Biochemist: What are we starting from?

The target is a periplasmic heavy metal sensor from candidate division TA06 bacterium DG_78: MTEKKEYGKGGKTMKTIVLLVLMSMAFSQSFDESDPREIIEQVKIYQITKKLGLTSEQAMQFFPKLNELREIDKDFRQKKLDALHELRNLMNSGASDKEMQKVIDEYEEAWYKKNEDQRKKFHEMRNILTPVQQGKYLIFLDEFEAEIRALIQEIKKQR

The binder is a 93-residue minibinder: SPADRMNPEQQAEMLRMMIEAAENIGEVAKKDPDEGRLLASDFIKILKTPAFKRFILRAKDLPEYKQLIEALKANPLLAQTAIEIERFVKANN

Predicted starting complex, target first:
């Protein structure tokens, strides 16, 4: 008997995950040692494992790489913030074009490195998955992003 | 934290999101109890953060606060957390 699966549809679980992510972002800058965004990771792991049908071996390899993808983005965000801060300081101090160019060049290099590292890491994650599982993962990412957009639009209409 | 800067309208919007999450968790748990428990566990962790505790003290006079408490109590996975929130709000009057 062939089980029919509905791909490309978000469900109540996905909407709830997005609601929890938005809440965690609103409460994320406390001095608490717990990062609310990390709280959501368990349900994301469960949902991805279920949707892709990951084996335990695949999950053990896949999720550390997914976390590395997140860290690559986090590292770049910090470098971007540092660069913007330095540019403002240089503008306020009347810095030379050469000093400005150095910071801009470093920002561009960091941006390029982030993209290279993310592409490489994504490719490594693909090697863990079958082509069907890779397709399901891309659909999951699209559903997640679509639900975020839908919820933001709903909030704007209620204002 | 962004929640510390919310005005009353934004606080009400956040409370309505929490009410929806509580209701959705109840519905999810009916079809998949493991999924419902994981969602509830993650929601509870958010509701125990210091930033939420500061938020709820600022938002306790909104009508949505009582609605949130009722929604949490109606969900067996969240009912004890509702009691803890009420206790915290009362103790920090």
């Amino acid at each position: 008997m062939t089980e029919k699966k509905e791909y490309g549809k978000g469900g109540k679980t996905m909407k709830t995950i997005v609601l929890l992510v938005l809440m965690s972002m609103a409460f994320s800058q406390s001095f608490d040692e717990s990062d609310p965004r990390e709280i959501i990771e368990q349900v994301k792991i469960y949902q991805i494992t279920k949707k892709l049908g990951l084996t335990s071996e695949q999950a053990m390899q896949f999720f550390p790489k997914l976390n590395e993808l997140r860290e690559i983005d986090k590292d770049f965000r910090q470098k971007k913030l540092d660069a913007l801060h330095e540019l403002r300081n240089l503008m306020n101090s009347g810095a030379s074009d050469k000093e400005m160019q150095k910071v801009i060049d470093e920002y561009e290099e960091a941006w390029y490195k982030k993209n290279e590292d993310q592409r490489k890491k994504f490719h490594e994650m693909r090697n863990i998955l079958t082509p069907v599982q890779q397709g399901k993962y891309l659909i999951f990412l699209d559903e997640f992003e679509a639900e975020i957009r839908a919820l933001i639009q709903e909030i704007k209409k209620q204002r | 934290s962004p929640a510390d800067r919310m005005n009353p309208e934004q606080q009400a919007e956040m409370l309505r999101m929490m009410i929806e999450a509580a209701e959705n968790i109840g519905e999810v748990a009916k079809k998949d109890p493991d999924e419902g428990r994981l969602l509830a566990s993650d929601f509870i962790k958010i509701l125990k953060t210091p930033a939420f505790k500061r938020f709820i003290l600022r938002a306790k006079d909104l009508p949505e606060y009582k609605q949130l408490i009722e929604a949490l109590k109606a969900n067996p996975l969240l009912a004890q957390t509702a009691i803890e929130i009420e206790r915290f709000v009362k103790a920090n009057n």

Structural biologist: Binder helices 1 and 2 lie along the target helix bearing Thr16, Leu19, Leu20 and Met23, with helix 2 also reaching target Tyr46. The binder's N-terminal loop and helix 3 gather around target Phe27. All structures and outcomes here are computed by prediction, with nothing measured in a lab.

Biochemist: The first round makes the binder swaps P2R, D42H and I56V. What do those residues touch?

Structural biologist: Pro2 rests on target Ala26, Asp42 on target Ile40, and Ile56 has no lasting contact. Predicted binding is greatly improved. Arg2 adds a backbone hydrogen bond to Ala26, while His42 meets target Glu38 and Ile39 and hydrogen-bonds to target Gln42. Removing a negative charge near Glu38 may help, though no swap is isolated. This becomes the reference, on which later rounds build.

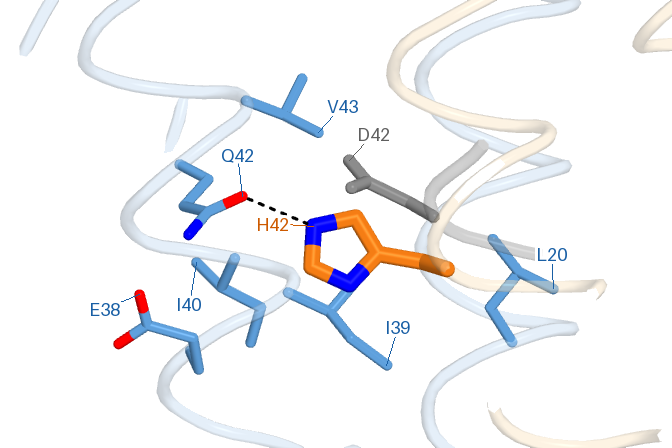
D42H near target Glu38, Ile39, Ile40 and Gln42, with the old side chain gray, the new one orange and target residues blue. Throughout, dashed lines are the polar contacts of just the one model drawn; the description keeps to bonds found in a majority of the models.

Biochemist: What about M14F, M17Q and R54K?

Structural biologist: Met14 touches target Met23 and Phe27, Met17 touches target Leu19 and Leu22, and Arg54 grazes target Gln29. Predicted binding is essentially unchanged, so the reference stays. Phe14 adds Ala26, Gln17 loses Leu22 and Lys54 makes no lasting contact; gains and losses may cancel.

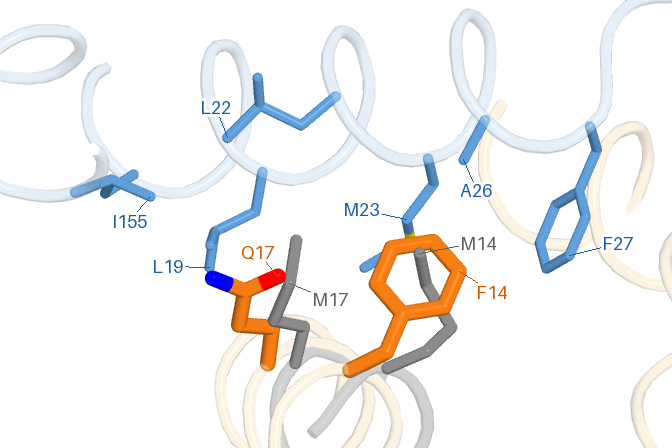
M14F and M17Q with target Leu19, Leu22, Met23, Ala26 and Phe27.

Biochemist: And S1T, M17F and F52V?

Structural biologist: Ser1 skims target residues 26 to 29, Met17 covers target Leu19 and Leu22, and Phe52 meets target Phe27. The design comes out about level in the prediction. Thr1 touches Gln29, Phe17 trades Leu22 for target Ile155, and Val52 still reaches Phe27, suggesting some latitude at these positions.

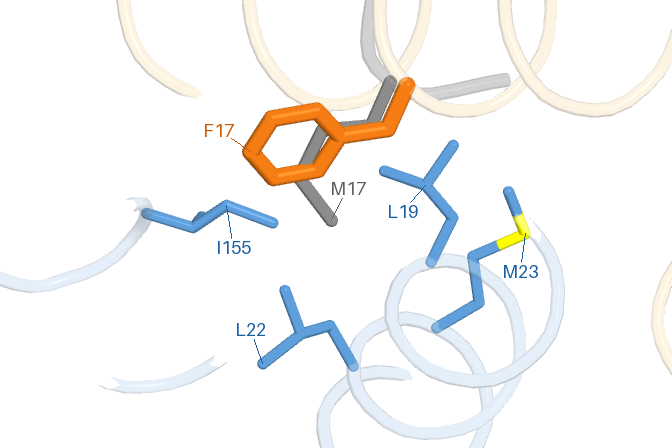
M17F with target Leu19, Leu22, Met23 and Ile155.

Biochemist: How do R2I, V28I and H42N fare?

Structural biologist: Arg2 holds target Ala26, Val28 touches target Lys12, and His42 meets target Glu38, Ile39 and Gln42. Predicted affinity is lower. Ile2 keeps the backbone bond, Ile28 adds target Thr13, and Asn42 keeps the Gln42 bond but loses Glu38. Binder Leu39 also shifts from Thr13 to target Leu20. These modest changes identify no clear cause.

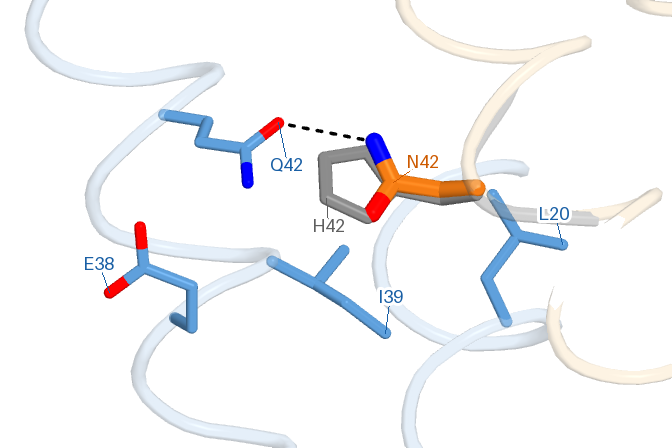
H42N beside target Glu38, Ile39 and Gln42.

Biochemist: Suppose we take E35Q, F52L and F55V.

Structural biologist: Glu35 hydrogen-bonds to target Thr13 and Gln47 and leans on target Tyr46; both phenylalanines touch target Phe27. The combination is expected to hurt. Gln35 loses those hydrogen bonds, and the binder's N-terminal backbone bonds to Ala26 disappear, although Leu52 and Val55 still reach Phe27. Either loss could be responsible.

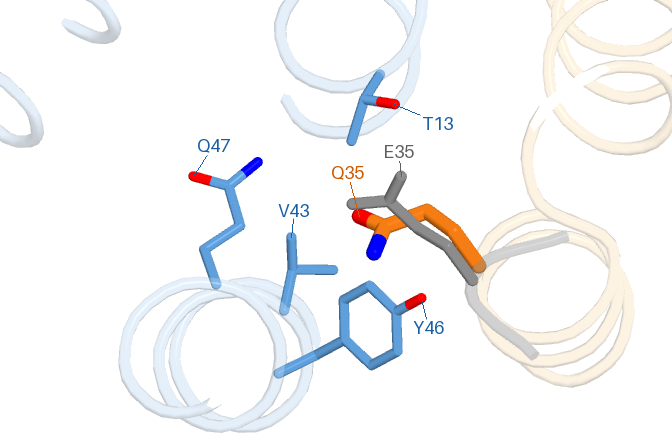
E35Q among target Thr13, Val43, Tyr46 and Gln47.

Biochemist: What happens with E13Q and I25V?

Structural biologist: Glu13 forms a salt bridge with target Arg159, and Ile25 sits against target Thr16. The predicted effect is roughly neutral. Gln13 loses the bridge and Val25 only brushes Thr16, so neither contact seems essential. A bridge to a potentially mobile chain end may be worth little.

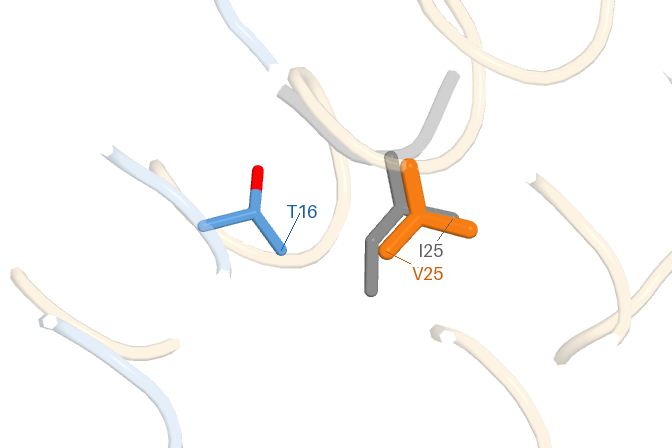
I25V next to target Thr16.

Biochemist: And S1H with E20W?

Structural biologist: Ser1 has only glancing contacts, while Glu20 pairs with target Lys15 and touches target Leu19. This design comes out behind in the prediction. Trp20 contacts target Leu19, Leu20 and Met23 without the salt bridge, and His1 bonds to target Asp32. The binder shifts, its N-terminal loop leaving Ala26 and Phe27 for target Ser30 and Phe31. The bulky ring may favor this different seating.

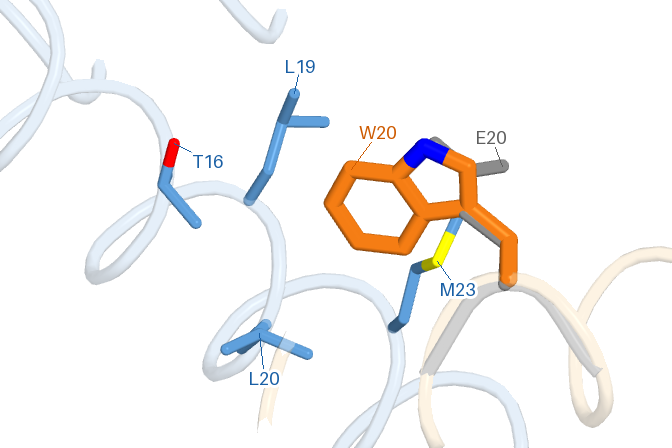
E20W with target Thr16, Leu19, Leu20 and Met23, the old binder overlaid on the new pose.

Biochemist: What do E20R and L39A do?

Structural biologist: Glu20 is the partner of target Lys15, and Leu39 lies against target Thr13 and Thr16. Predicted binding is sharply reduced. Arg20 keeps only Leu19, and Ala39 scarcely reaches Thr16 and Leu20. A positive charge near Lys15 and a gap left by the leucine are both plausible penalties.

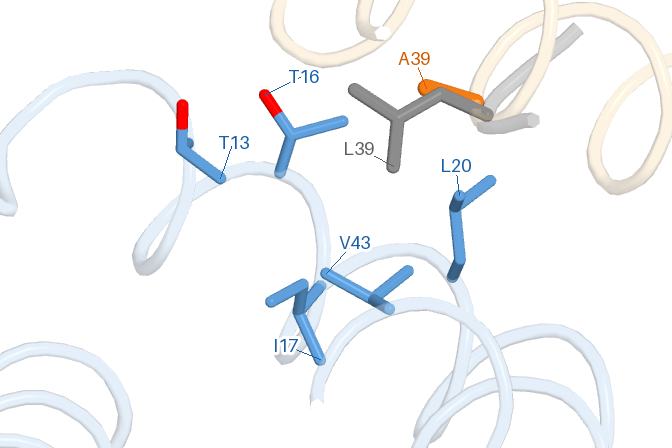
L39A facing target Thr13, Thr16, Ile17 and Leu20.

Biochemist: How about A3K and V28L?

Structural biologist: Ala3 makes a backbone hydrogen bond with target Ala26 and touches target Phe27; Val28 touches target Lys12. Predicted affinity is about the same. Leu28 keeps Lys12, but Lys3 disengages and Arg2 loses its backbone bond. Binder Asn24 gains a hydrogen bond to target Thr16, perhaps compensating.

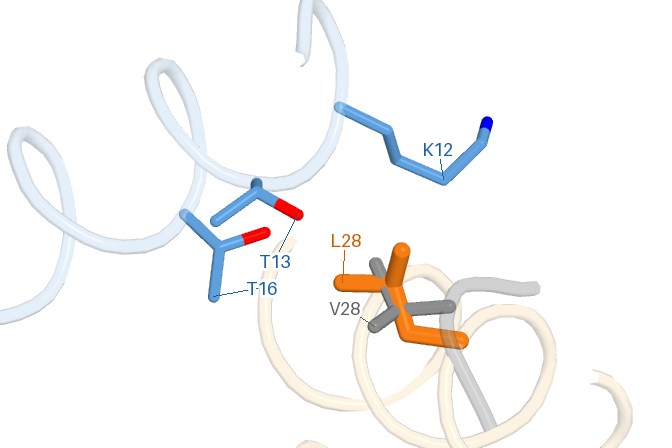
V28L beside target Lys12, Thr13 and Thr16.

Biochemist: And A3R with D32G?

Structural biologist: Ala3 holds target Ala26 and Phe27, while Asp32 hydrogen-bonds to target Tyr46 and forms a salt bridge with target Lys50. The predicted effect is negative. Neither new residue keeps a lasting contact, and Arg2's backbone bond goes too. Since the previous round tolerates similar N-terminal losses, removing Asp32 is the likelier cause.

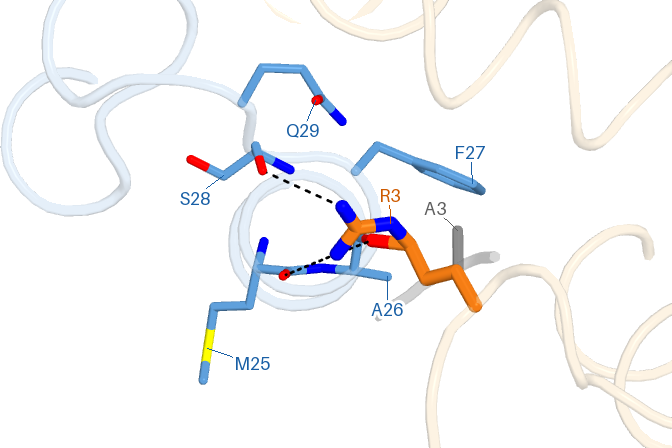
A3R near target Ala26, Phe27, Ser28 and Gln29.

Biochemist: What follows from R2E and R54Y?

Structural biologist: Arg2 bonds through its backbone to target Ala26, and Arg54 grazes target Gln29. Predicted binding is effectively unchanged. Glu2 only skims Ala26, and Tyr54 has no stable partner. Arg2 thus looks dispensable, pointing tentatively toward position 42 for the first round's gain.

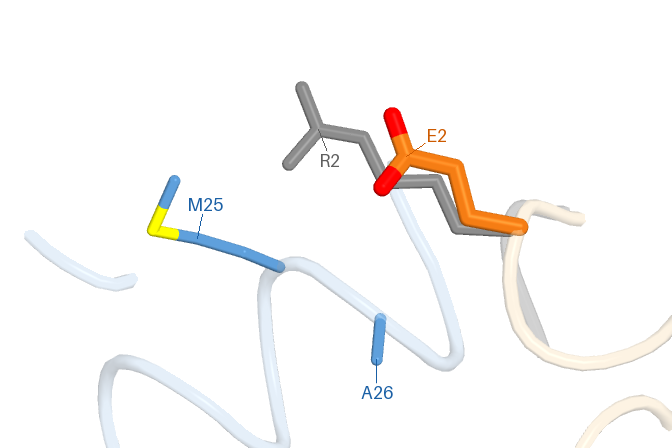
R2E beside target Met25 and Ala26.

Biochemist: Where do L38Q and F52M lead?

Structural biologist: Leu38 nestles against target Gln42, Val43 and Tyr46, and Phe52 against target Phe27. Predicted affinity is lower. Gln38 retains Val43 and Tyr46 and bonds to Gln42's backbone, Met52 retains Phe27, and binder His42 loses target Glu38. Since valine at 52 appears tolerated, I suspect the polar amide suits this largely nonpolar patch poorly.

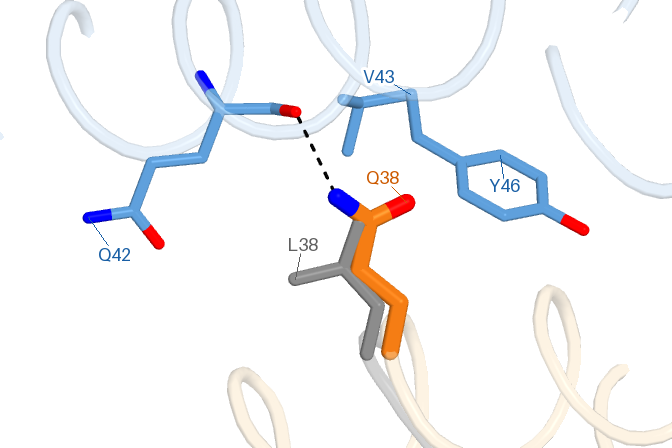
L38Q against target Gln42, Val43 and Tyr46.

Biochemist: Consider I25L, E35K and F43L.

Structural biologist: Ile25 touches target Thr16, Glu35 bonds to target Thr13 and Gln47, and Phe43 covers target Leu20 and Met23. Together the swaps are expected to hurt. Leu25 hardly reaches Thr16, and Leu43 loses Met23. Lys35 gains a backbone hydrogen bond to Tyr46 but loses glutamate's bonds, as Gln35 does. That shared loss suggests the carboxylate matters, though thinner hydrophobic packing could contribute.

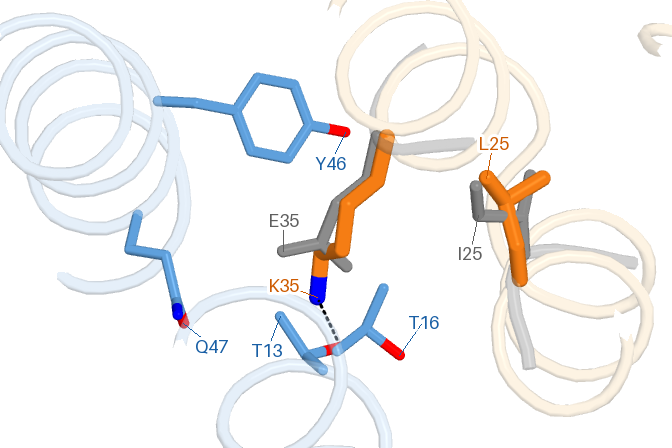
E35K and I25L with target Thr13, Thr16, Tyr46 and Gln47.

Biochemist: And L38R, K45R and F55M?

Structural biologist: Leu38 contacts target Gln42, Val43 and Tyr46, Lys45 brushes target Glu33, and Phe55 touches target Phe27. The variant falls behind in the prediction. Arg38 keeps only Tyr46, which binder Asp32 and Asp34 stop resting against. Arg45 has no lasting contact, and Met55 retains Phe27. Again position 38 seems to prefer a nonpolar residue, though losing Phe55's ring may also cost.

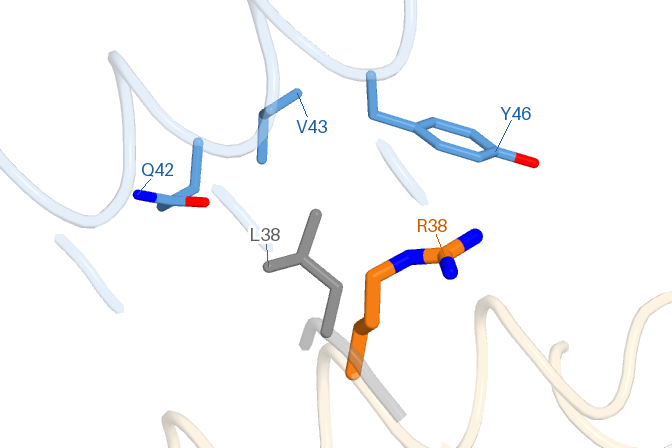
L38R against target Gln42, Val43 and Tyr46.

Biochemist: What about H42N with A51G?

Structural biologist: His42 meets target Glu38, Ile39 and Gln42; Ala51 touches target Phe27 and Gln29. The prediction shows no appreciable change. Asn42 keeps Ile39 and the Gln42 hydrogen bond, while Gly51 only grazes Phe27. Asparagine therefore seems an adequate substitute, and the earlier setback containing H42N may owe more to R2I or V28I.

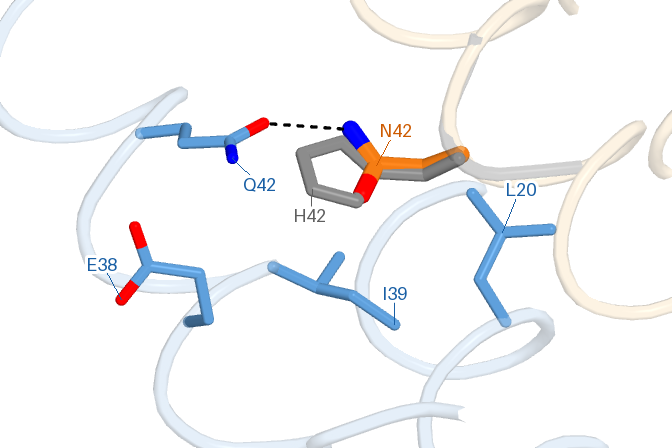
H42N with target Leu20, Glu38, Ile39 and Gln42.

Biochemist: And M14Y with A51G?

Structural biologist: Met14 lies against target Met23 and Phe27, and Ala51 against target Phe27 and Gln29. The design comes out ahead in the prediction and becomes the reference. Tyr14 contacts Ala26 and Phe27, binder Met17 picks up Met23, and binder Thr49 reaches target Glu33. Gly51 again only grazes Phe27, making tyrosine the likelier contributor, though it is never tried alone. Phe14 brings no gain alongside M17Q and R54K, so the ring may need Met17 to cover Met23.

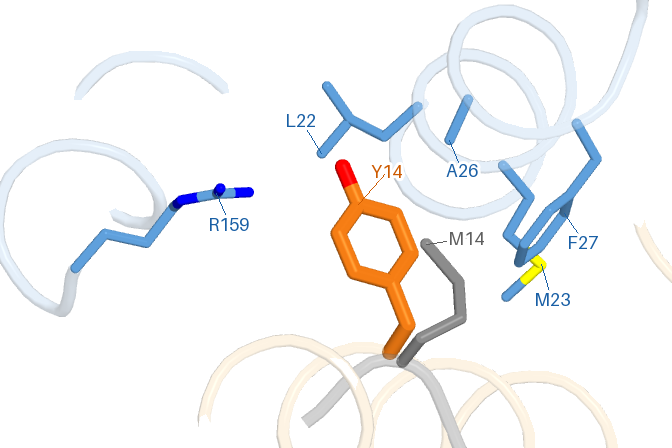
M14Y near target Leu22, Met23, Ala26 and Phe27.

Biochemist: Which design is best overall?

Structural biologist: That one, carrying P2R, M14Y, D42H, A51G and I56V. Its interface is confidently modelled, and its predicted binding is far better than at the start.

Its sequence is: SRADRMNPEQQAEYLRMMIEAAENIGEVAKKDPDEGRLLASHFIKILKTPGFKRFVLRAKDLPEYKQLIEALKANPLLAQTAIEIERFVKANN

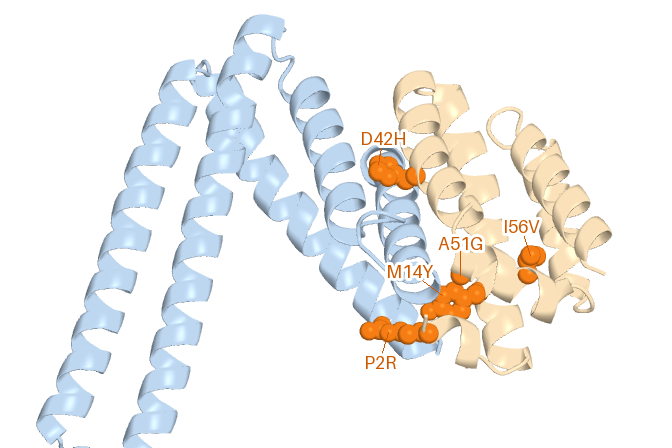
The whole final complex, with the target pale blue, the binder pale orange and side chains that differ from the start as orange spheres.

Biochemist: So what does this target want from a binder?

Structural biologist: The predictions favor hydrophobic cover along the target helix from Thr16 to Phe27, supplied by binder Tyr14, Met17, Met18, Leu39, Phe43, Ile46, Phe52 and Phe55, with Leu38 against target Val43 and Tyr46. Around it they favor acidic binder residues: Glu20 for target Lys15, Asp32 for Tyr46 and Lys50, and Glu35 for Thr13 and Gln47. At binder position 42, histidine or asparagine can hydrogen-bond to target Gln42 without bringing negative charge near Glu38.

Binder positions 13 and 54 look permissive. The predictions argue against replacing those three acids, putting a polar residue at 38, shrinking Leu39 or restoring aspartate at 42. Because swaps always come in groups, each of these preferences remains an inference.